Design review of a minibinder against an archaeal ArnR1-like protein

The target is an ArnR1-like winged helix-turn-helix domain-containing protein from Archaea.

Target sequence: MVEVGKPEGVRSKLRIYLDILRVIEEEGEAIPTHILYKANLSHDRLTSYVGDLEQRGLIAQVTRGESRVYTLTPEGRKFLKELKRAEAFLSGFGISL

Starting binder sequence: LRRLRRRIRRVRKKVKKALKKAEEGEEEDEEEEERTEAIAREILRNLDWASEVMDGPPSPKQMSLTALIAEIFIRAALRLLRRVERRRRAAA

Here is the predicted structure of the unmutated complex.
């Protein structure tokens, strides 16, 4: 639904990365449905961004019974830490991602 | 990658110029000058870090990650420079 808000509805790629990585960090092992809802993504966008993060080595897929879950890799934790720090700094000066 | 390095260098130069002007000012709005200095210094720290990583041993995945972070601080730098310019115009 593209009509919900005026003009600033599109998050940057880096904001979307941050949102996804935060969900995975919070849950430790996140199922795709939780990432989709908590990071506010469509199914196609979830697939695309999660695939990109996995290819970059920032998250890893682990099988738990019949479910697939995602967890942060060591590189993903480092990236998330730097991205949180950057976001906090920029927000404190009134600049968003 | 060469294009990003050139862009970082250009933006760093402009931010350094803005920082120097803020440090020279004993302006009426001393609090805003200090805020500009703090923002400029943090932007420069992160752009310097990105440049150092890019000059080191190559790692395709690390360079891609560093490029994403560099893009954040380039955008922040451009917003800072616009804010400084608007303030300068308003004072004229």
């Amino acid at each position: 639904m593209v009509e919900v808000g005026k003009p600033e509805g599109v998050r940057s790629k880096l904001r979307i990365y941050l949102d996804i990585l935060r969900v995975i960090e919070e849950e430790g092992e996140a199922i795709p449905t939780h990432i989709l809802y908590k990071a506010n993504l469509s199914h196609d966008r979830l697939t695309s961004y999660v695939g990109d993060l996995e290819q970059r080595g920032l998250i890893a897929q682990v099988t738990r019974g019949e479910s697939r879950v995602y967890t942060l890799t060591p590189e993903g934790r480092k990236f998330l830490k730097e991205l949180k720090r950057a976001e906090a700094f920029l927000s404190g000066f009134g600049i968003s991602l | 990658l060469r294009r990003l390095r050139r862009r970082i260098r250009r933006v760093r130069k402009k931010v350094k110029k803005a920082l120097k002007k803020a440090e020279e000012g004993e302006e009426e709005d001393e609090e805003e000058e200090e805020r500009t200095e703090a923002i400029a210094r943090e932007i420069l720290r992160n752009l310097d870090w990105a440049s150092e990583v890019m000059d080191g041993p190559p790692s395709p995945k690390q360079m891609s990650l560093t490029a994403l972070i560099a893009e954040i601080f380039i955008r922040a730098a451009l917003r800072l420079l616009r804010r400084v310019e608007r303030r300068r115009r308003a004072a004229a």

Every structure and binding outcome described here is a computed prediction, not a measurement.

1. Computationally, the binder carrying E42->L/L68->F binds less well than the starting design, which remains the running best. At the start, binder E42 on helix 2 forms a salt bridge with target R85 and rests against F89, while binder L68 on helix 3 lies against target L14 and Y17. The mutant cannot be placed on the target with confidence. Losing the charge pair or adding a bulky ring could each be responsible.

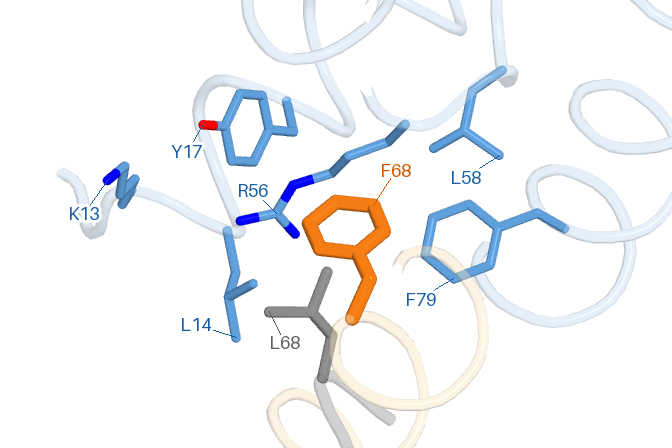
L68->F near target K13, L14 and Y17, with the old side chain in gray, the new one in orange and target residues in blue. Here and below, any dashes link polar atoms that lie close in one sampled model; the text counts only contacts that most of the models share.

2. Binding-wise, the W49->Y/Q62->M mutant is predicted to be improved, and it becomes the running best. Neither position 49 on helix 2 nor position 62 on helix 3 holds a steady target contact before or after. The gains lie elsewhere: binder R45 forms a salt bridge with target E82 and leans on R85, and binder I69 reaches target L14. The smaller ring or the less polar methionine may help the helices settle, but their effects cannot be separated.

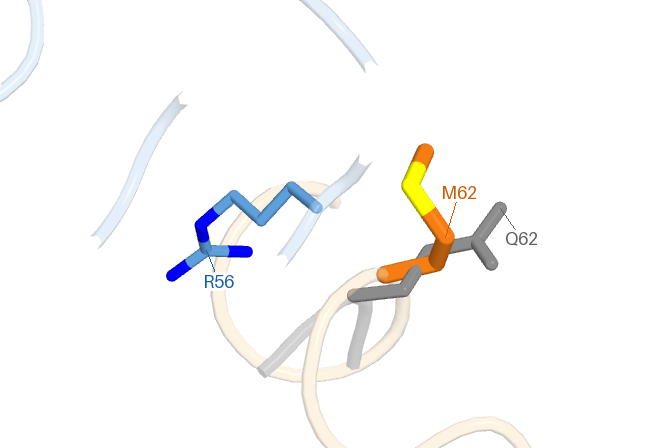
Q62->M beside target R56, with the old binder laid onto the new pose.

3. E37->I/I69->L appears highly beneficial to predicted binding, and both replacements are carried forward. Position 37 on helix 2 has no steady contact with the target in either form. On helix 3, L69 keeps the isoleucine's contact with target L14 and adds L83, while binder M62 now meets target L58. Leucine branches farther from the backbone and may fit this nonpolar patch better, though a contribution from position 37 cannot be excluded.

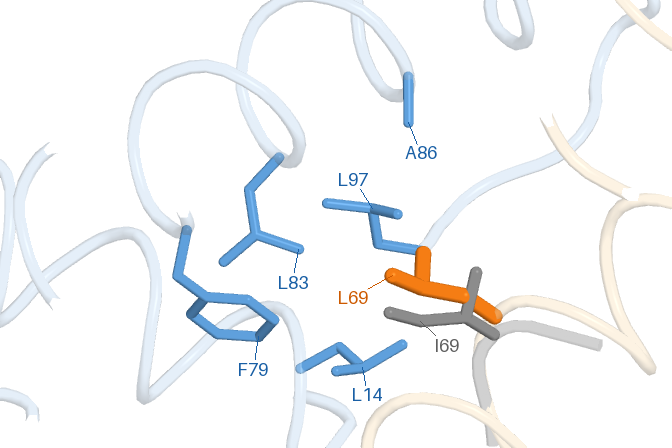
I69->L among target L14, F79, L83 and A86.

4. Computationally, the binder carrying S59->P/L68->E compares unfavorably with the running best and is dropped. Binder position 59 lies in a loop and has no lasting target contact as serine or proline. E68 touches target L14, as the leucine does, but forms no salt bridge. An unpaired charge beside a nonpolar residue may be costly in this pose, or proline may constrain the loop unhelpfully.

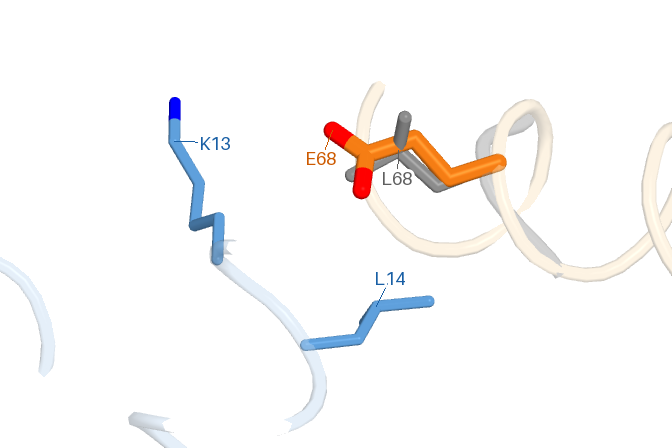
L68->E next to target K13 and L14.

5. Binding-wise, the K61->R mutant is predicted to be severely impaired, so lysine stays. On helix 3, K61 lies against target R56 and makes a backbone hydrogen bond with it. Arginine keeps the packing but loses the bond. The salt bridge from binder R45 to target E82 also disappears, as does the contact of binder M62 with target L58. Since the charge is the same, the broader tip of arginine is a plausible cause.

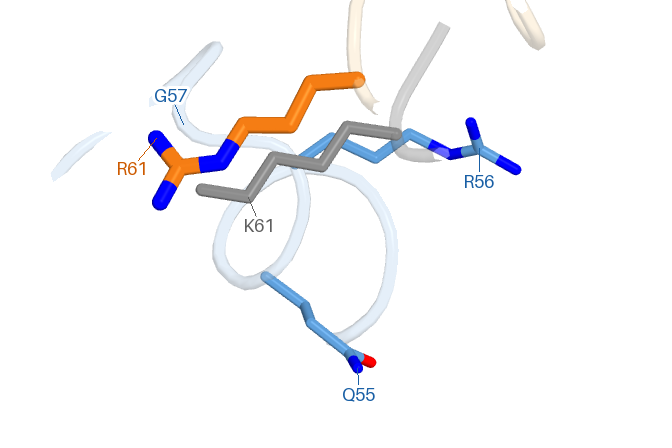
K61->R alongside target Q55, R56 and G57.

6. I8->L/M54->L/I72->V appears beneficial to modelled binding, and all three replacements join the running best. Positions 8 on helix 1 and 54 on helix 2 make no steady target contact either way. On helix 3, the smaller V72 preserves the isoleucine's contacts with target L90 and L97. Binder L68 now also touches target K13, and binder R75 hydrogen-bonds to the backbone of target S96. Helix 3 may be seated a little differently, but no single replacement can take the credit.

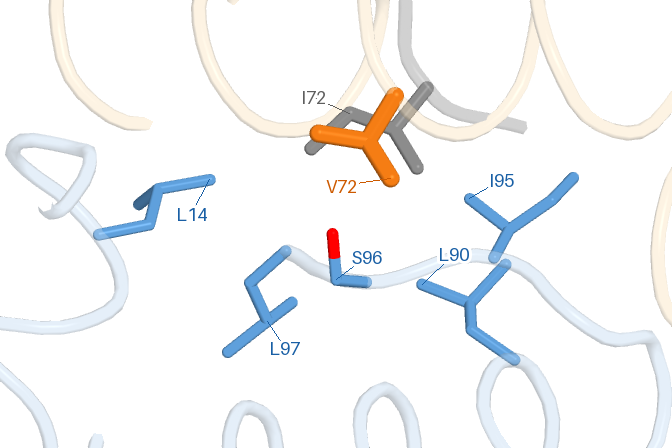
I72->V facing target L90, S96 and L97.

7. Computationally, the binder carrying L68->E binds better than the running best and takes its place. The leucine's packing against target K13 and L14 gives way to a salt bridge with K13. On helix 2, binder E42 gains target F93, and binder N46 gains a hydrogen bond to target R85 and contact with F89. Binder R45 no longer crowds the like charge of target R85, although binder I39 loses target F89 and binder L69 loses target L14. The contrast with mutant 4 suggests that glutamate pays off when it can pair with the lysine, though that mutant also carries a proline at 59.

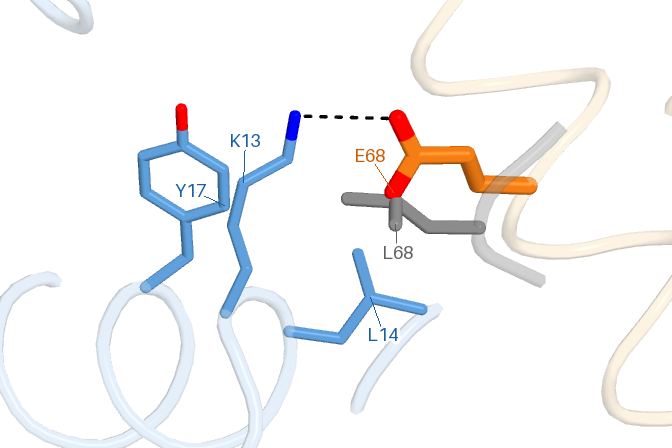
L68->E with target K13, L14 and Y17.

8. Binding-wise, the Y49->V/L80->A mutant is predicted to be greatly impaired and is set aside. In the running best, binder Y49 now lies against target E82 and R85, and L80 on helix 3 covers target F89, F93 and I95. Valine retains only R85 and alanine only F93. Binder R83 gains packing with target F93, but binder E42 loses it, and binder N46 loses its hydrogen bond to target R85. Both smaller side chains probably leave useful surface uncovered.

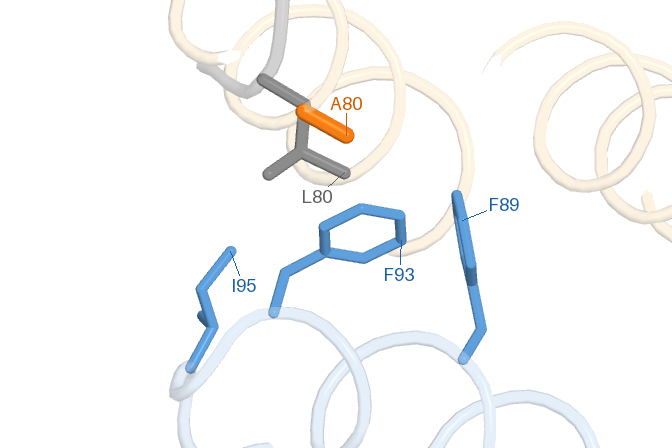
L80->A opposite target F89, F93 and I95.

9. N46->V/L69->R appears strongly detrimental to predicted binding, and neither replacement is kept. Valine cannot reproduce the hydrogen bond from binder N46 to target R85, and it loses target F89 too. R69 keeps the leucine's contact with target E82 and adds F79, yet forms no salt bridge. Binder V53, M62 and V72 lose target E82, R56 and L90, respectively. The missing bond and a charge in largely nonpolar surroundings may both contribute.

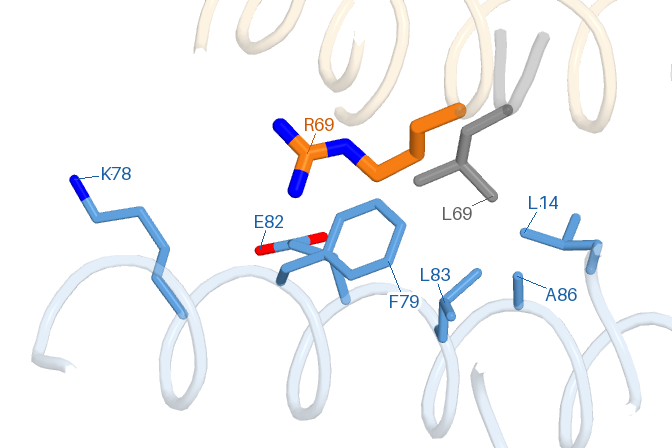
L69->R amid target L14, F79, E82 and L83.

10. Computationally, the binder carrying Y49->W binds far less well than the running best, so tyrosine stays. Restoring the starting tryptophan removes this position's contacts with target E82 and R85. Binder N46 loses both target R85 and F89, while binder E42 trades target F93 for a salt bridge with R85. Binder I39 regains target F89, and binder R45 again approaches the like charge of target R85. Helix 2 thus reverts toward its starting contacts, suggesting that tyrosine supports the newer arrangement.

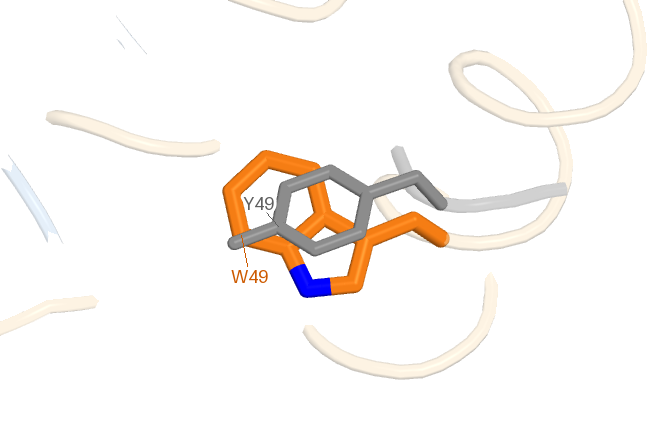
Y49->W with the old binder laid onto the new pose and no target residue near enough to draw.

11. Binding-wise, the Y49->P/F73->V/A76->L mutant is predicted to be heavily impaired and is discarded. In the running best, Y49 meets target E82 and R85, while on helix 3, F73 covers target R85, A86 and F89, and A76 fits against target F89 and L90. The mutant has no reliable pose. Proline could disrupt helix 2, valine could leave a gap and leucine could overfill a tight space, but these remain untested individually.

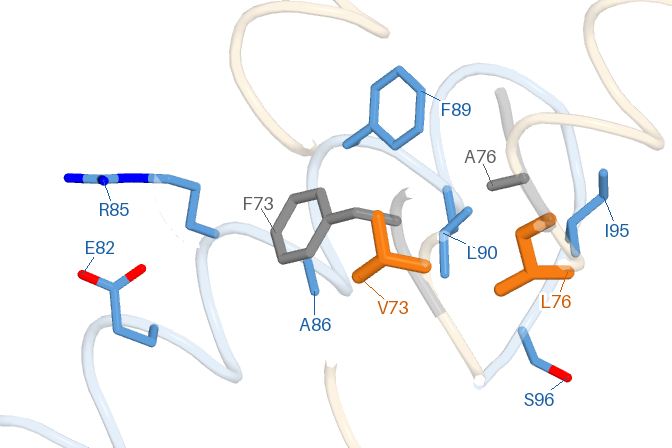
F73->V/A76->L near target R85, A86, F89 and L90.

12. N46->Q/M62->W/L80->I appears very detrimental to modelled binding, and the running best stands. Binder Q46 still touches target F89 but lacks the hydrogen bond to R85. W62 keeps target L58 and F79 while exchanging R56 for E75, and I80 retains the leucine's partners. Binder E42, F73 and A76 lose target F93, R85 and F89, respectively. The longer amide may be poorly placed for bonding, though either shape change on helix 3 could also loosen the fit.

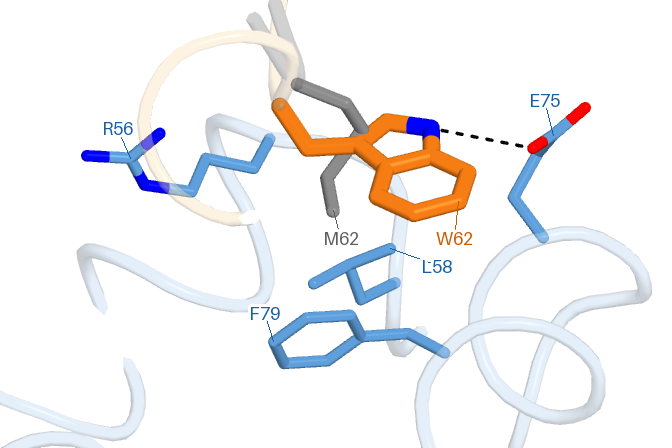
M62->W among target R56, L58, E75 and F79.

13. Computationally, the binder carrying L69->W/R83->K compares very unfavorably with the running best and is not retained. Where L69 touches only target E82, tryptophan also reaches L14, L83 and A86, and the pose shifts. Farther along helix 3, lysine loses the hydrogen bond from binder R83 to the backbone of target F93. Binder E42 and R45 gain salt bridges to target R85 and E82, respectively, but binder N46 loses both its partners. The large ring may wedge the binder out of position, or the shorter lysine may release an anchor.

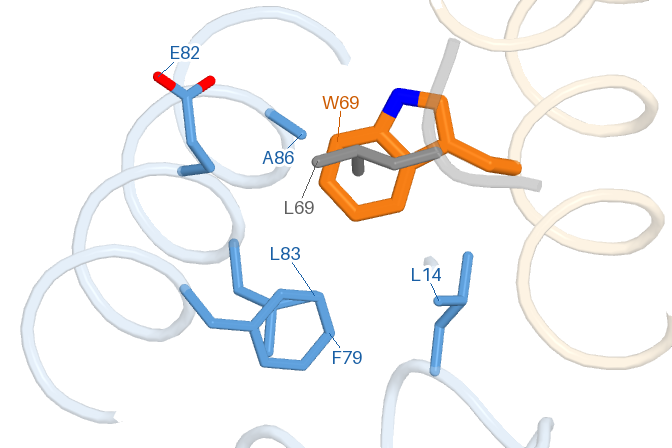
L69->W surrounded by target L14, F79, E82, L83 and A86.

14. Binding-wise, the Y49->W/L65->I mutant is predicted to be sharply impaired and is dropped. On helix 3, I65 touches target Y17, R56 and F79, just as leucine does. The pose shifts, with W49 meeting target F79 and E82 where tyrosine meets E82 and R85. As in mutant 10, binder N46 loses its contacts and binder E42 pairs with target R85. Tryptophan could account for the decline, so the effect of isoleucine is unclear from this pair.

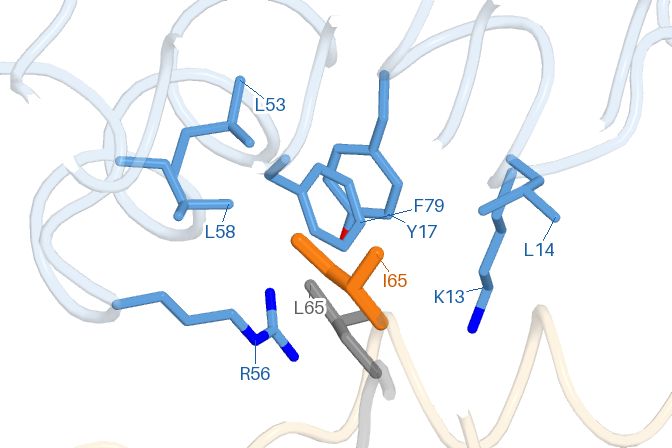
L65->I near target Y17, L53, R56 and F79.

15. R5->Y/L65->I appears highly detrimental to predicted binding, and neither replacement is carried forward. Position 5 on helix 1 has no steady target contact before or after, and I65 again keeps target Y17, R56 and F79, so the local contacts do not explain the result. On helix 2, binder N46 loses its bond to target R85, and binder Y49 and V53 lose target E82. Branching next to the backbone at 65 may disturb the fit, although an effect of binder Y5 remains possible.

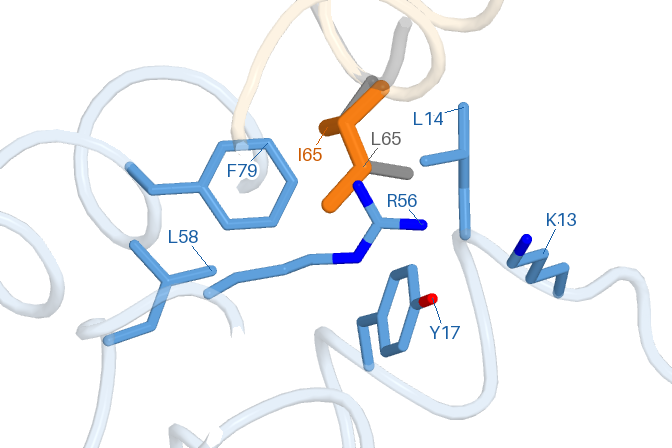
L65->I beside target Y17, R56, L58 and F79.

16. Computationally, the binder carrying K61->Q/L65->S binds much less well than the running best, which is kept. Binder K61 hydrogen-bonds to the backbone of target Q55 and engages R56 through packing and a backbone hydrogen bond, while binder L65 nestles among target Y17, R56 and F79. No dependable placement emerges for the mutant. Removing a charge and a hydrophobic side chain on neighboring turns plausibly unseats this end of helix 3.

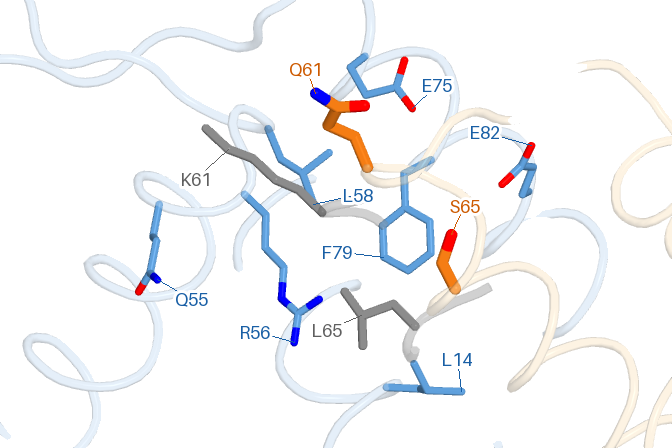
K61->Q/L65->S near target Q55, R56 and F79, with the mutant laid onto the earlier design's pose.

17. Binding-wise, the Y49->A/L65->E/E68->K mutant is predicted to be severely impaired and is set aside. Its pose is too uncertain to assign contacts. Alanine removes the ring that lies against target E82 and R85, glutamate puts a charge where leucine meets target Y17, R56 and F79, and lysine reverses the charge that pairs with target K13. Any of these could be damaging.

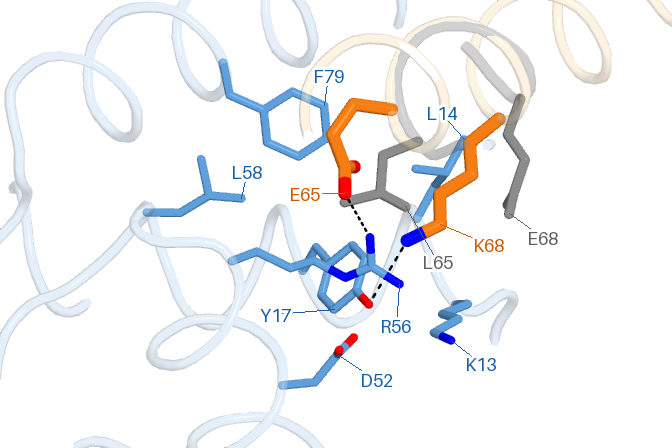
L65->E/E68->K with target K13, Y17, R56 and F79.

18. R45->Q appears roughly inconsequential for predicted binding, and the running best keeps its arginine. Both side chains only graze target R85 from helix 2. Binder R45 by now has neither a salt bridge nor a close like-charge encounter with the target, so removing its charge probably changes little.

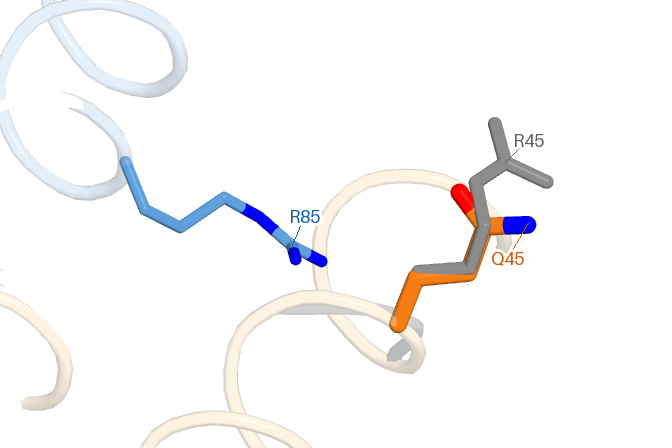
R45->Q next to target R85.

The best design overall is mutant 7, which carries I8->L/E37->I/W49->Y/M54->L/Q62->M/L68->E/I69->L/I72->V. It is predicted to bind far better than the starting design, with a confidently modelled interface.

Final binder sequence: LRRLRRRLRRVRKKVKKALKKAEEGEEEDEEEEERTIAIAREILRNLDYASEVLDGPPSPKMMSLTAELAEVFIRAALRLLRRVERRRRAAA

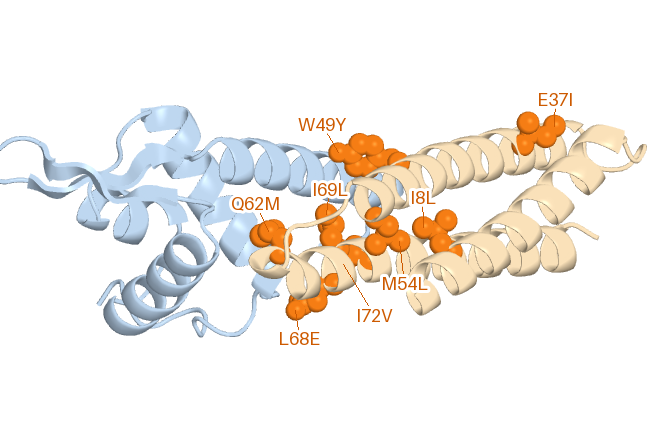
The whole final complex, with the target in pale blue, the binder in pale orange and side chains that differ from the start as orange spheres.

The predictions favor a closely fitted nonpolar face on binder helix 3. At one end, M62 and L65 together cover target Y17, R56, L58 and F79. Farther along, binder V72, aromatic F73, small A76 and L80 cover the surface around target A86, F89, L90, F93 and I95. Leucine is the favored residue at binder position 69, between these groups. Most of these preferences come from combined replacements and are therefore tentative.

Polar contacts secure that face: binder K61 with target Q55 and R56, binder S64 with target R56, binder E68 with target K13, and binder R83 with the backbone of target F93. On helix 2, the predictions favor Y49 against target E82 and R85, with binder N46 hydrogen-bonded to target R85, a bond missing from many poorer mutants. Single replacements give the clearest support for lysine at binder position 61, tyrosine at 49 and a salt-bridged glutamate at 68, while position 45 tolerates glutamine.

The predictions argue most directly against arginine at binder position 61 and tryptophan at 49. With less certainty, they disfavor isoleucine or polar residues at 65, bulky or charged residues at 69, alanine at 80 and replacing N46. Extra contacts at one position do not appear to compensate for disturbing the fit of both helices.